Nanobody mutations against a DUF1398 family protein from Bacteroidota

Target: MFTIEQIDYAFEKVKSGVDFPQFVQQLKEIGVTHYDTFVSDGLTRYYGINDFIVDGEPKYPKIEINNISSVEKLKHAISIHQQGQTDYPTFCQQVSNAGVVKWTTNMNEMTVTYLDKSGNKLMVASIQEP

Starting nanobody (numbered sequentially): QVQLVESGGGLVQAGGSLRLSCAASGFTISDYLTRWYRQAPGKEREWVAAILPGDGSTYYADSVKGRFTISRDNAKNTVYLQMNSLKPEDTAVYYCNVASDFIGIGSKEYWGQGTQVTVSA

Folding the sequences together gives this model.
Amino acid sequence: MFTIEQIDYAFEKVKSGVDFPQFVQQLKEIGVTHYDTFVSDGLTRYYGINDFIVDGEPKYPKIEINNISSVEKLKHAISIHQQGQTDYPTFCQQVSNAGVVKWTTNMNEMTVTYLDKSGNKLMVASIQEP
Amino acid sequence: QVQLVESGGGLVQAGGSLRLSCAASGFTISDYLTRWYRQAPGKEREWVAAILPGDGSTYYADSVKGRFTISRDNAKNTVYLQMNSLKPEDTAVYYCNVASDFIGIGSKEYWGQGTQVTVSA
């Protein structure tokens, strides 16, 4: 079973989004099947086989999630963030305004899925393999 | 130790040019997202330009597009902001920002001290 220390070690190697496929591969190698990132406070929950779970720490004070979801707002927030226009706290605020409660990063499917409060999949993005 | 040092600011007349430098030490700047921000007195800090790690794609705020150019010199471990056709509204403290930022996990960011740019009418 993996530990938060192993995850933090893999995260320390990340310099930019170019490293994201390698980060995903490293988490897969230690047994992470997927993880959820909660928009309200940045808490990350890592899942393994046999219902194994490890939680990280909240990263920022709680923000409200819009009850009304918008795929258009979400796509815009992602696009300008990938262009470097926004920092991570701004990105999370914009994503919360788009109604996203969490996103799920799946190691086996190599996808990131953005979900609203009702569990609707607002967007599914593919992760480029290393 | 990670360090970012901006330089190249100063006083210039409208229509003039300046080149800002952001020199990095303690890490390889081309591995990271580098941005320029600016903040005028009494205003919120605003994004100006970015250069991406890897292929070095560049992006600009609409207010500076066509006038400003961000570039990177890997041999000097330095990112530049060439500012042409300067206007009084470009007056601000300019900050270099370096980030290990991507969707799916958190971000680490480093800021320089800022360099003052003043554009007189």

All structures, and each mutation's effect on binding, were computed rather than measured.

1. Y59R replaced a CDR2 tyrosine that rested against target Gln83. The prediction was that binding fell sharply, and the starting design remained the parent. The variant could not be placed reliably on the target, so it can only be inferred that a flat ring suited this spot better than a flexible, charged chain.

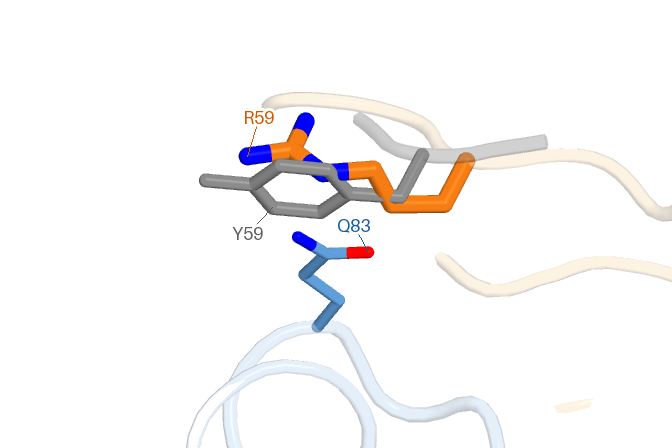
Y59R beside target Gln83, with the old side chain in gray, the new one in orange and the target in blue. The close-ups each come from a single predicted structure, whose polar contacts are dashed; a bond that most other predictions lack is treated as absent in the text.

2. K108R changed a CDR3 lysine that grazed target Phe11, Glu12 and Val14. Binding held about steady, per the model, and the parent was kept. Arg108 found no lasting partner, while binder Phe102 traded target Ser16 and Gly17 for Phe11. Keeping the charge at a loosely engaged position probably made the swap harmless.

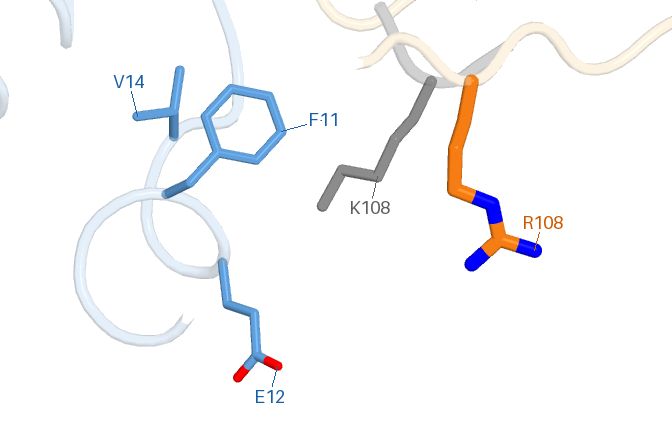
K108R with target Phe11, Glu12 and Val14.

3. Y32H+I105D+E109K altered three binder residues: Tyr32 lay against target Lys15, Ile105 against Phe11, Val14 and Phe23, and Glu109 near the like-charged Asp87. With these included, the binder was expected to fall far short of the parent, which stayed. No dependable complex emerged. A carboxylate in a hydrophobic patch was a plausible cause, but no mutation was tested alone.

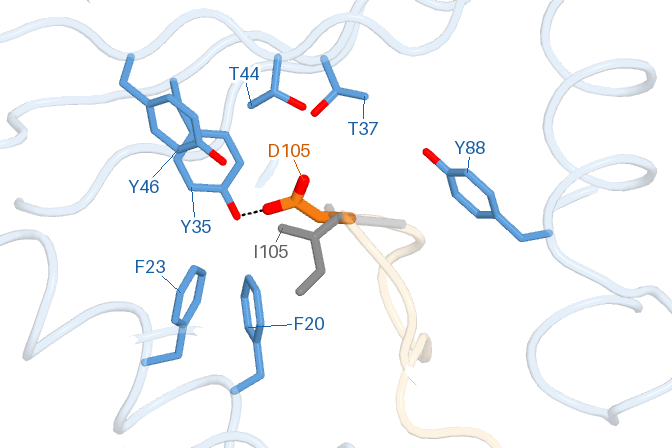
I105D among target residues including Phe20, Phe23, Tyr35 and Tyr46.

4. P53R+A99Y+I103P changed CDR2 Pro53, which touched target Ser16, and two CDR3 residues: Ala99, which brushed target Lys15, and Ile103, which met Ile78 and Gln82. In the modelled complex, the variant bound more favorably and became the parent. The binder shifted, putting Arg53 on target Pro130, Pro103 on Trp103, and Tyr99 lightly against His81 and Tyr88. Binder Asp31 gave up its salt bridge to target Lys15 and met Val18, while binder Tyr32 gained a hydrogen bond to the Lys15 backbone. The new seating may explain the gain, which could not be assigned to one mutation.

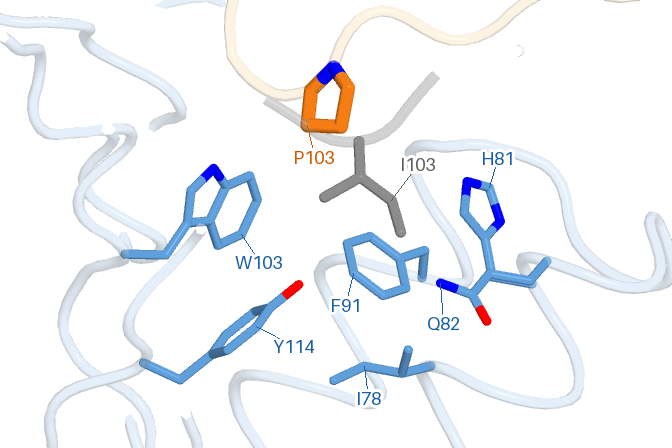
I103P with target residues including Ile78, Gln82 and Trp103.

5. F102Y added a hydroxyl to the CDR3 ring lying among target Phe11, Val14, Ser16, Gly17 and Phe20. The predicted result was a setback, and Phe102 was retained. The tyrosine hydrogen-bonded to the Ser16 backbone but lost Gly17, and binder Pro103 moved off target Trp103. The new bond may not have repaid the cost of fitting a polar group into largely nonpolar surroundings.

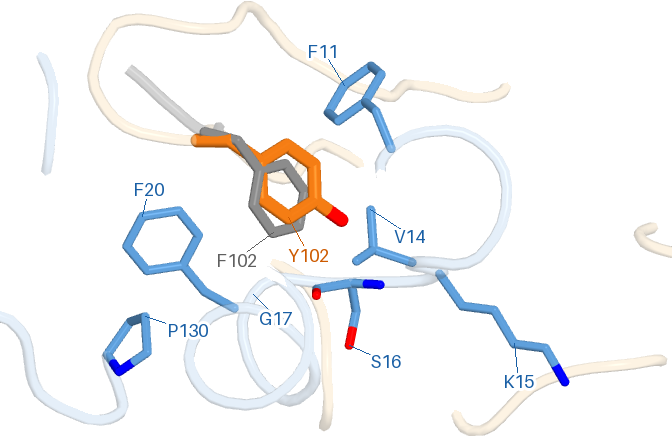
F102Y with target residues including Phe11, Val14, Ser16 and Phe20.

6. R35Y removed a CDR1 arginine that touched target Gly84 and hydrogen-bonded to its backbone. The computed call was a steep drop in binding, so the parent stood. No trustworthy placement was found. A rigid ring presumably could not reach that backbone as arginine's long donor side chain had.

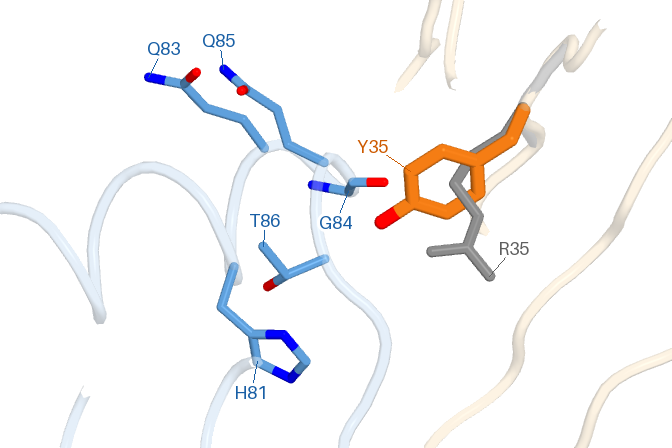
R35Y laid onto the parent's pose, near target His81 and Gln83 through Thr86.

7. I105V shortened the CDR3 side chain nestled among target Phe11, Phe23, Tyr35 and Tyr46. Binding dropped, per the model, and the mutation was discarded. Valine kept the first three contacts but no longer reached Tyr46, suggesting that it underfilled this aromatic pocket.

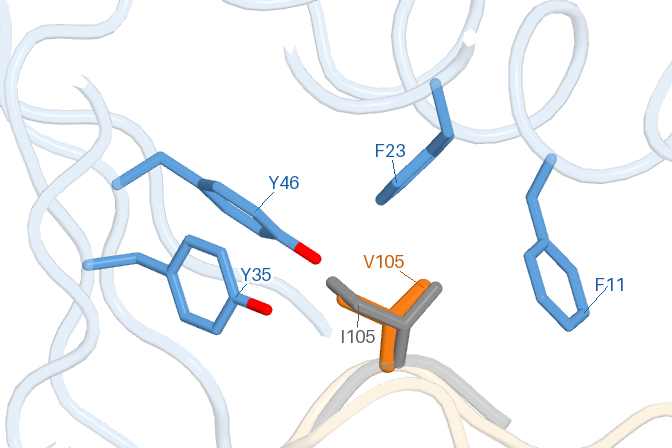
I105V with target Phe11, Phe23, Tyr35 and Tyr46.

8. S100N enlarged a CDR3 serine that sat against target Ser16 and hydrogen-bonded to the Gly17 backbone. Carrying it, the binder was predicted to trail the parent badly, so Ser100 stayed. Asparagine preserved the bond but leaned on Gly17 instead of Ser16. This modest change hardly explained so large a loss, though space beside the target loop may have been tight.

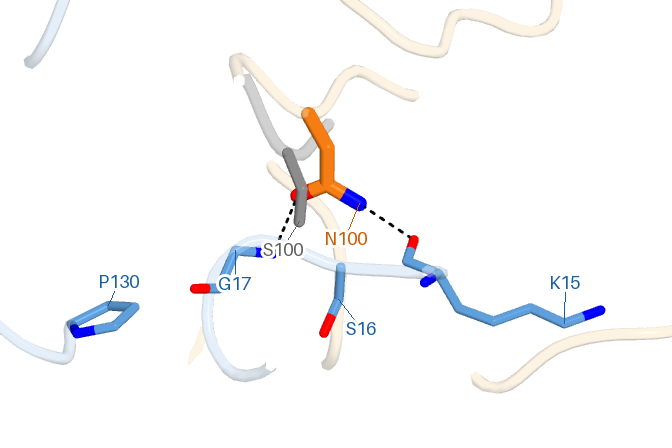
S100N with target Lys15, Ser16, Gly17 and Pro130.

9. Y32F took the hydroxyl from a CDR1 tyrosine that contacted target Lys15 and Ser16 and hydrogen-bonded to the Lys15 backbone. The modelled variant bound more favorably than the parent and replaced it. Phe32 kept only the Ser16 contact, so the contacts did not account for the gain. Possibly the hydroxyl had cost more to strip of water than its bond returned.

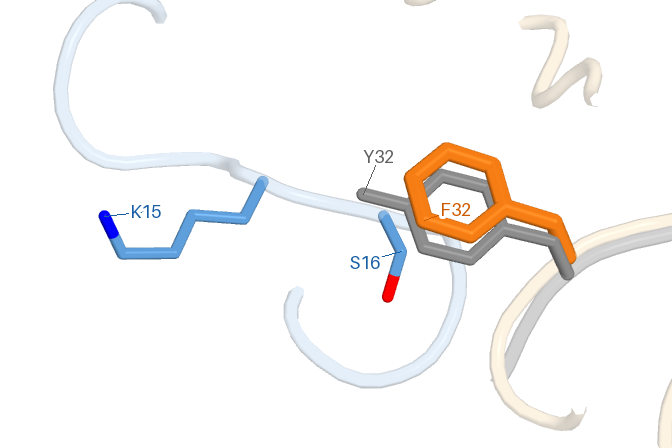
Y32F with target Lys15 and Ser16.

10. S107V replaced a CDR3 serine that skimmed target Phe11. In sum, it was a predicted improvement and was carried forward. Val107 made only glancing contact with target Phe11 and Tyr88, and binder Phe102 lost target Gly17. With so little new packing, the benefit may have come from a beta-branched residue steadying the loop.

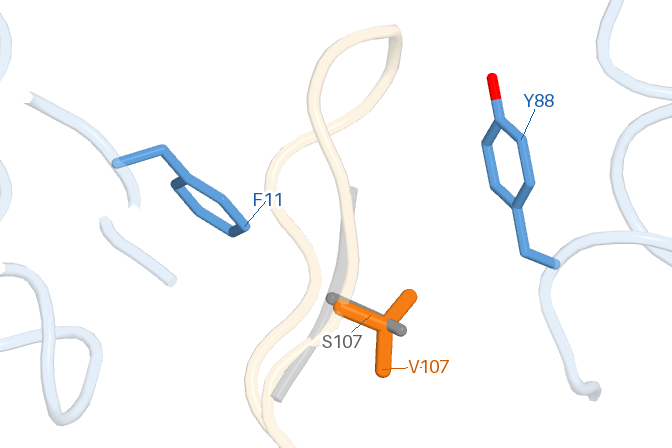
S107V with target Phe11 and Tyr88.

11. K108I replaced the CDR3 lysine, which by now lay against target Phe11 and Val14 and hydrogen-bonded to both backbones. The model's call was weaker binding, and Lys108 stayed. Isoleucine touched both residues and Lys15 but made neither bond, and binder Arg53 lost its links to target Glu129 and Pro130. Since arginine had been tolerated earlier, the position probably favored a long, positively charged donor.

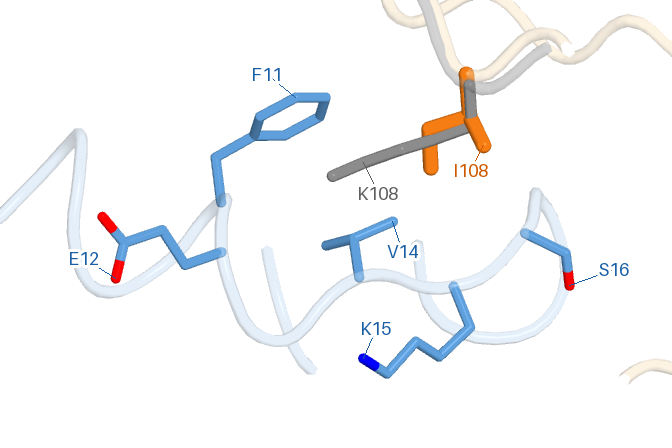
K108I with target residues including Phe11, Val14 and Lys15.

12. L33F+R35L+G106V changed CDR1 Leu33 and Arg35, both in contact with target Gly84, and CDR3 Gly106, at the fringe of target Phe11. Binding fell heavily, per the model, leaving the parent in place. The variant had no reliable binding geometry. Losing the arginine's hydrogen bond would fit round 6, although either added bulky group could also have contributed.

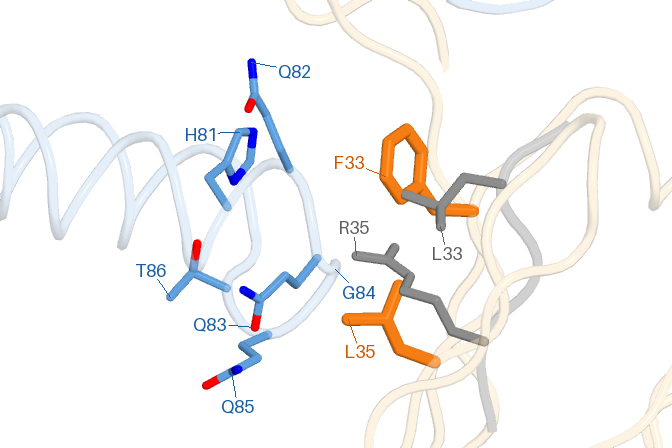
L33F+R35L beside target His81 through Thr86.

13. G104A added a methyl to the CDR3 glycine whose backbone hydrogen-bonded to target Thr44, Lys59 and Tyr88. With it included, the binder was expected to underperform the parent by a wide margin, and it was dropped. Ala104 instead met target Phe20, Tyr35 and Thr105, its backbone bonding to Tyr35, and binder Pro103 lost target Trp103. The earlier arrangement likely required glycine's small size or backbone freedom.

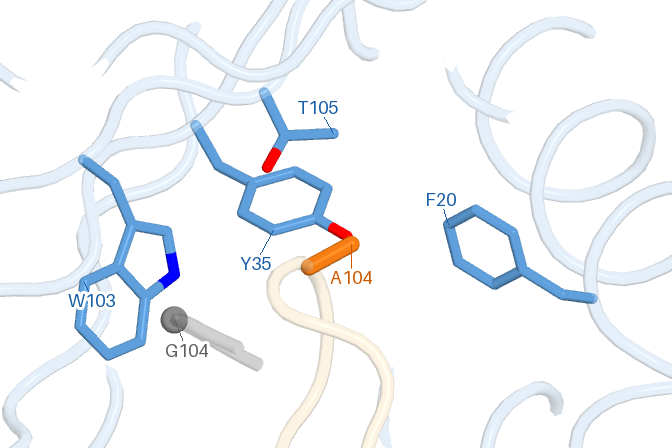
G104A, with the parent laid onto the new pose, near target Phe20, Tyr35, Trp103 and Thr105.

14. V107G removed the CDR3 side chain that brushed target Phe11 and Tyr88. In the computed complex, the variant bound far less favorably, so Val107 was kept. Gly107 still grazed Phe11, but binder Asp101 lost its hydrogen bond to target His81, and binder Arg53 and Phe102 lost interactions with target Pro130. These distant effects supported the idea that valine held the loop in shape.

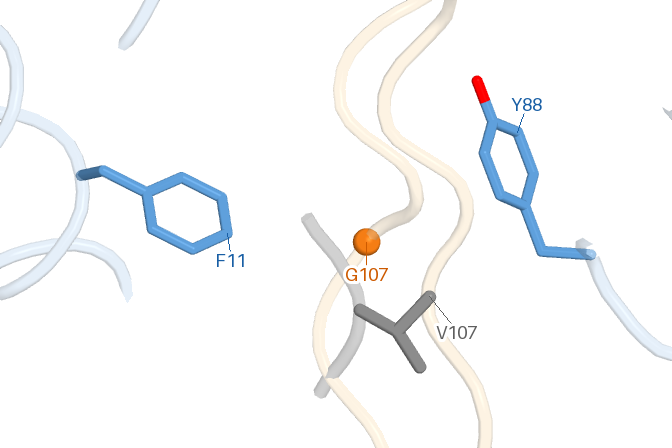
V107G with target Phe11 and Tyr88.

15. I105L moved the branch point of the CDR3 side chain seated among target Phe11, Phe23, Tyr35 and Tyr46. The prediction amounted to a large setback, and Ile105 remained. Leucine reached all four residues, yet binder Arg53 lost its bonds to target Glu129 and Pro130, and binder Phe102 also left Pro130. Accommodating the different shape apparently disturbed the wider interface.

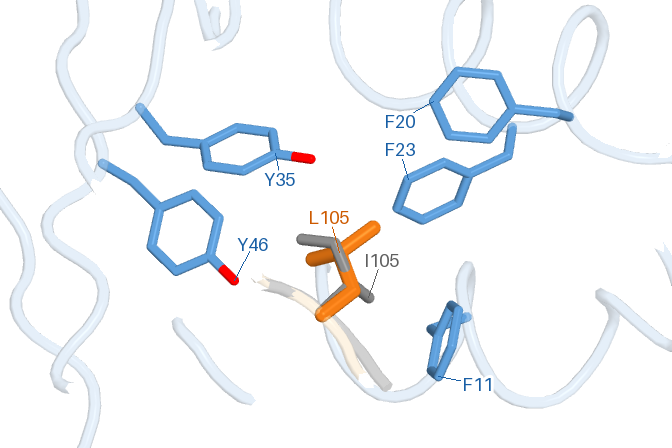
I105L with target Phe11, Phe20, Phe23, Tyr35 and Tyr46.

16. G104D+I105F+V107S changed three CDR3 residues: Gly104, bonded to target Thr44, Lys59 and Tyr88; Ile105, in the aromatic pocket; and Val107, just touching target Phe11 and Tyr88. The computed call was much weaker binding, and the parent was retained. Asp104 hydrogen-bonded to target Tyr35, Trp103 and Thr105 instead, Phe105 missed target Tyr46, and Ser107 only skimmed Tyr88. Earlier rounds made all three mutations suspect, but their shares could not be separated.

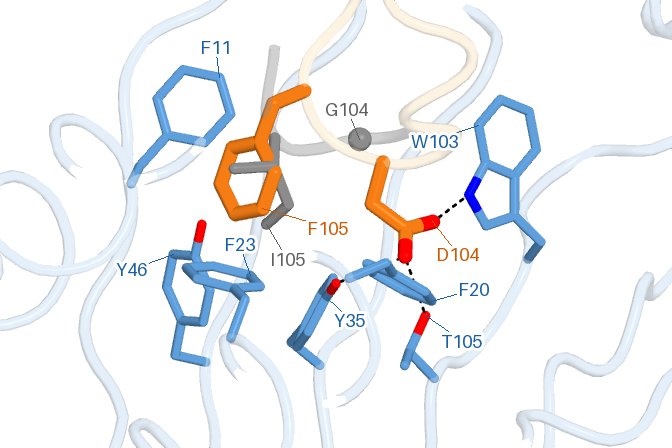
G104D+I105F with target residues including Phe11, Tyr35, Tyr46 and Trp103.

The best design carried Y32F+P53R+A99Y+I103P+S107V and was predicted to bind far better than the starting nanobody.

Final sequence: QVQLVESGGGLVQAGGSLRLSCAASGFTISDFLTRWYRQAPGKEREWVAAILRGDGSTYYADSVKGRFTISRDNAKNTVYLQMNSLKPEDTAVYYCNVYSDFPGIGVKEYWGQGTQVTVSA

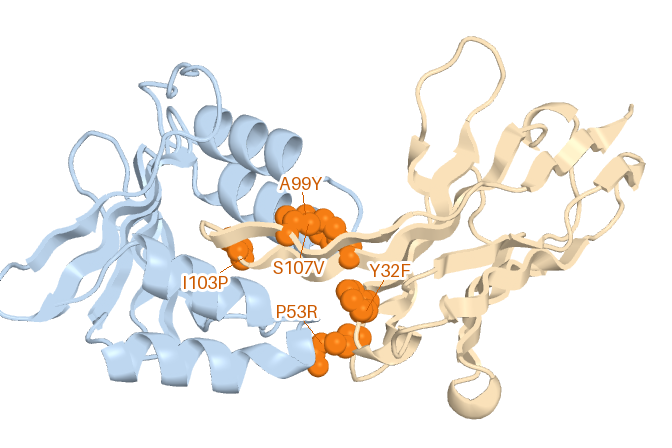
The final complex, with the target pale blue, the binder pale orange and the side chains that differ from the start as orange spheres.

The predictions favored an interface built around CDR3, with Phe102 against target Phe11, Val14 and Phe20, glycine at 104 for backbone hydrogen bonds, and isoleucine specifically at 105 in the aromatic pocket. Around these, they preferred a small serine at 100, valine at 107 and a positively charged donor at 108. In CDR1, they favored phenylalanine at 32 beside target Ser16 and arginine at 35 for the target's Gly84 backbone, and in CDR2, tyrosine at 59 on target Gln83. Binder Arg53, Tyr99 and Pro103 were supported only as a set. The models argued against adding a hydroxyl at 102, enlarging 100 or 104, reshaping 105, putting glycine at 107, or trading the donors at 35 and 108 for aromatic or aliphatic side chains.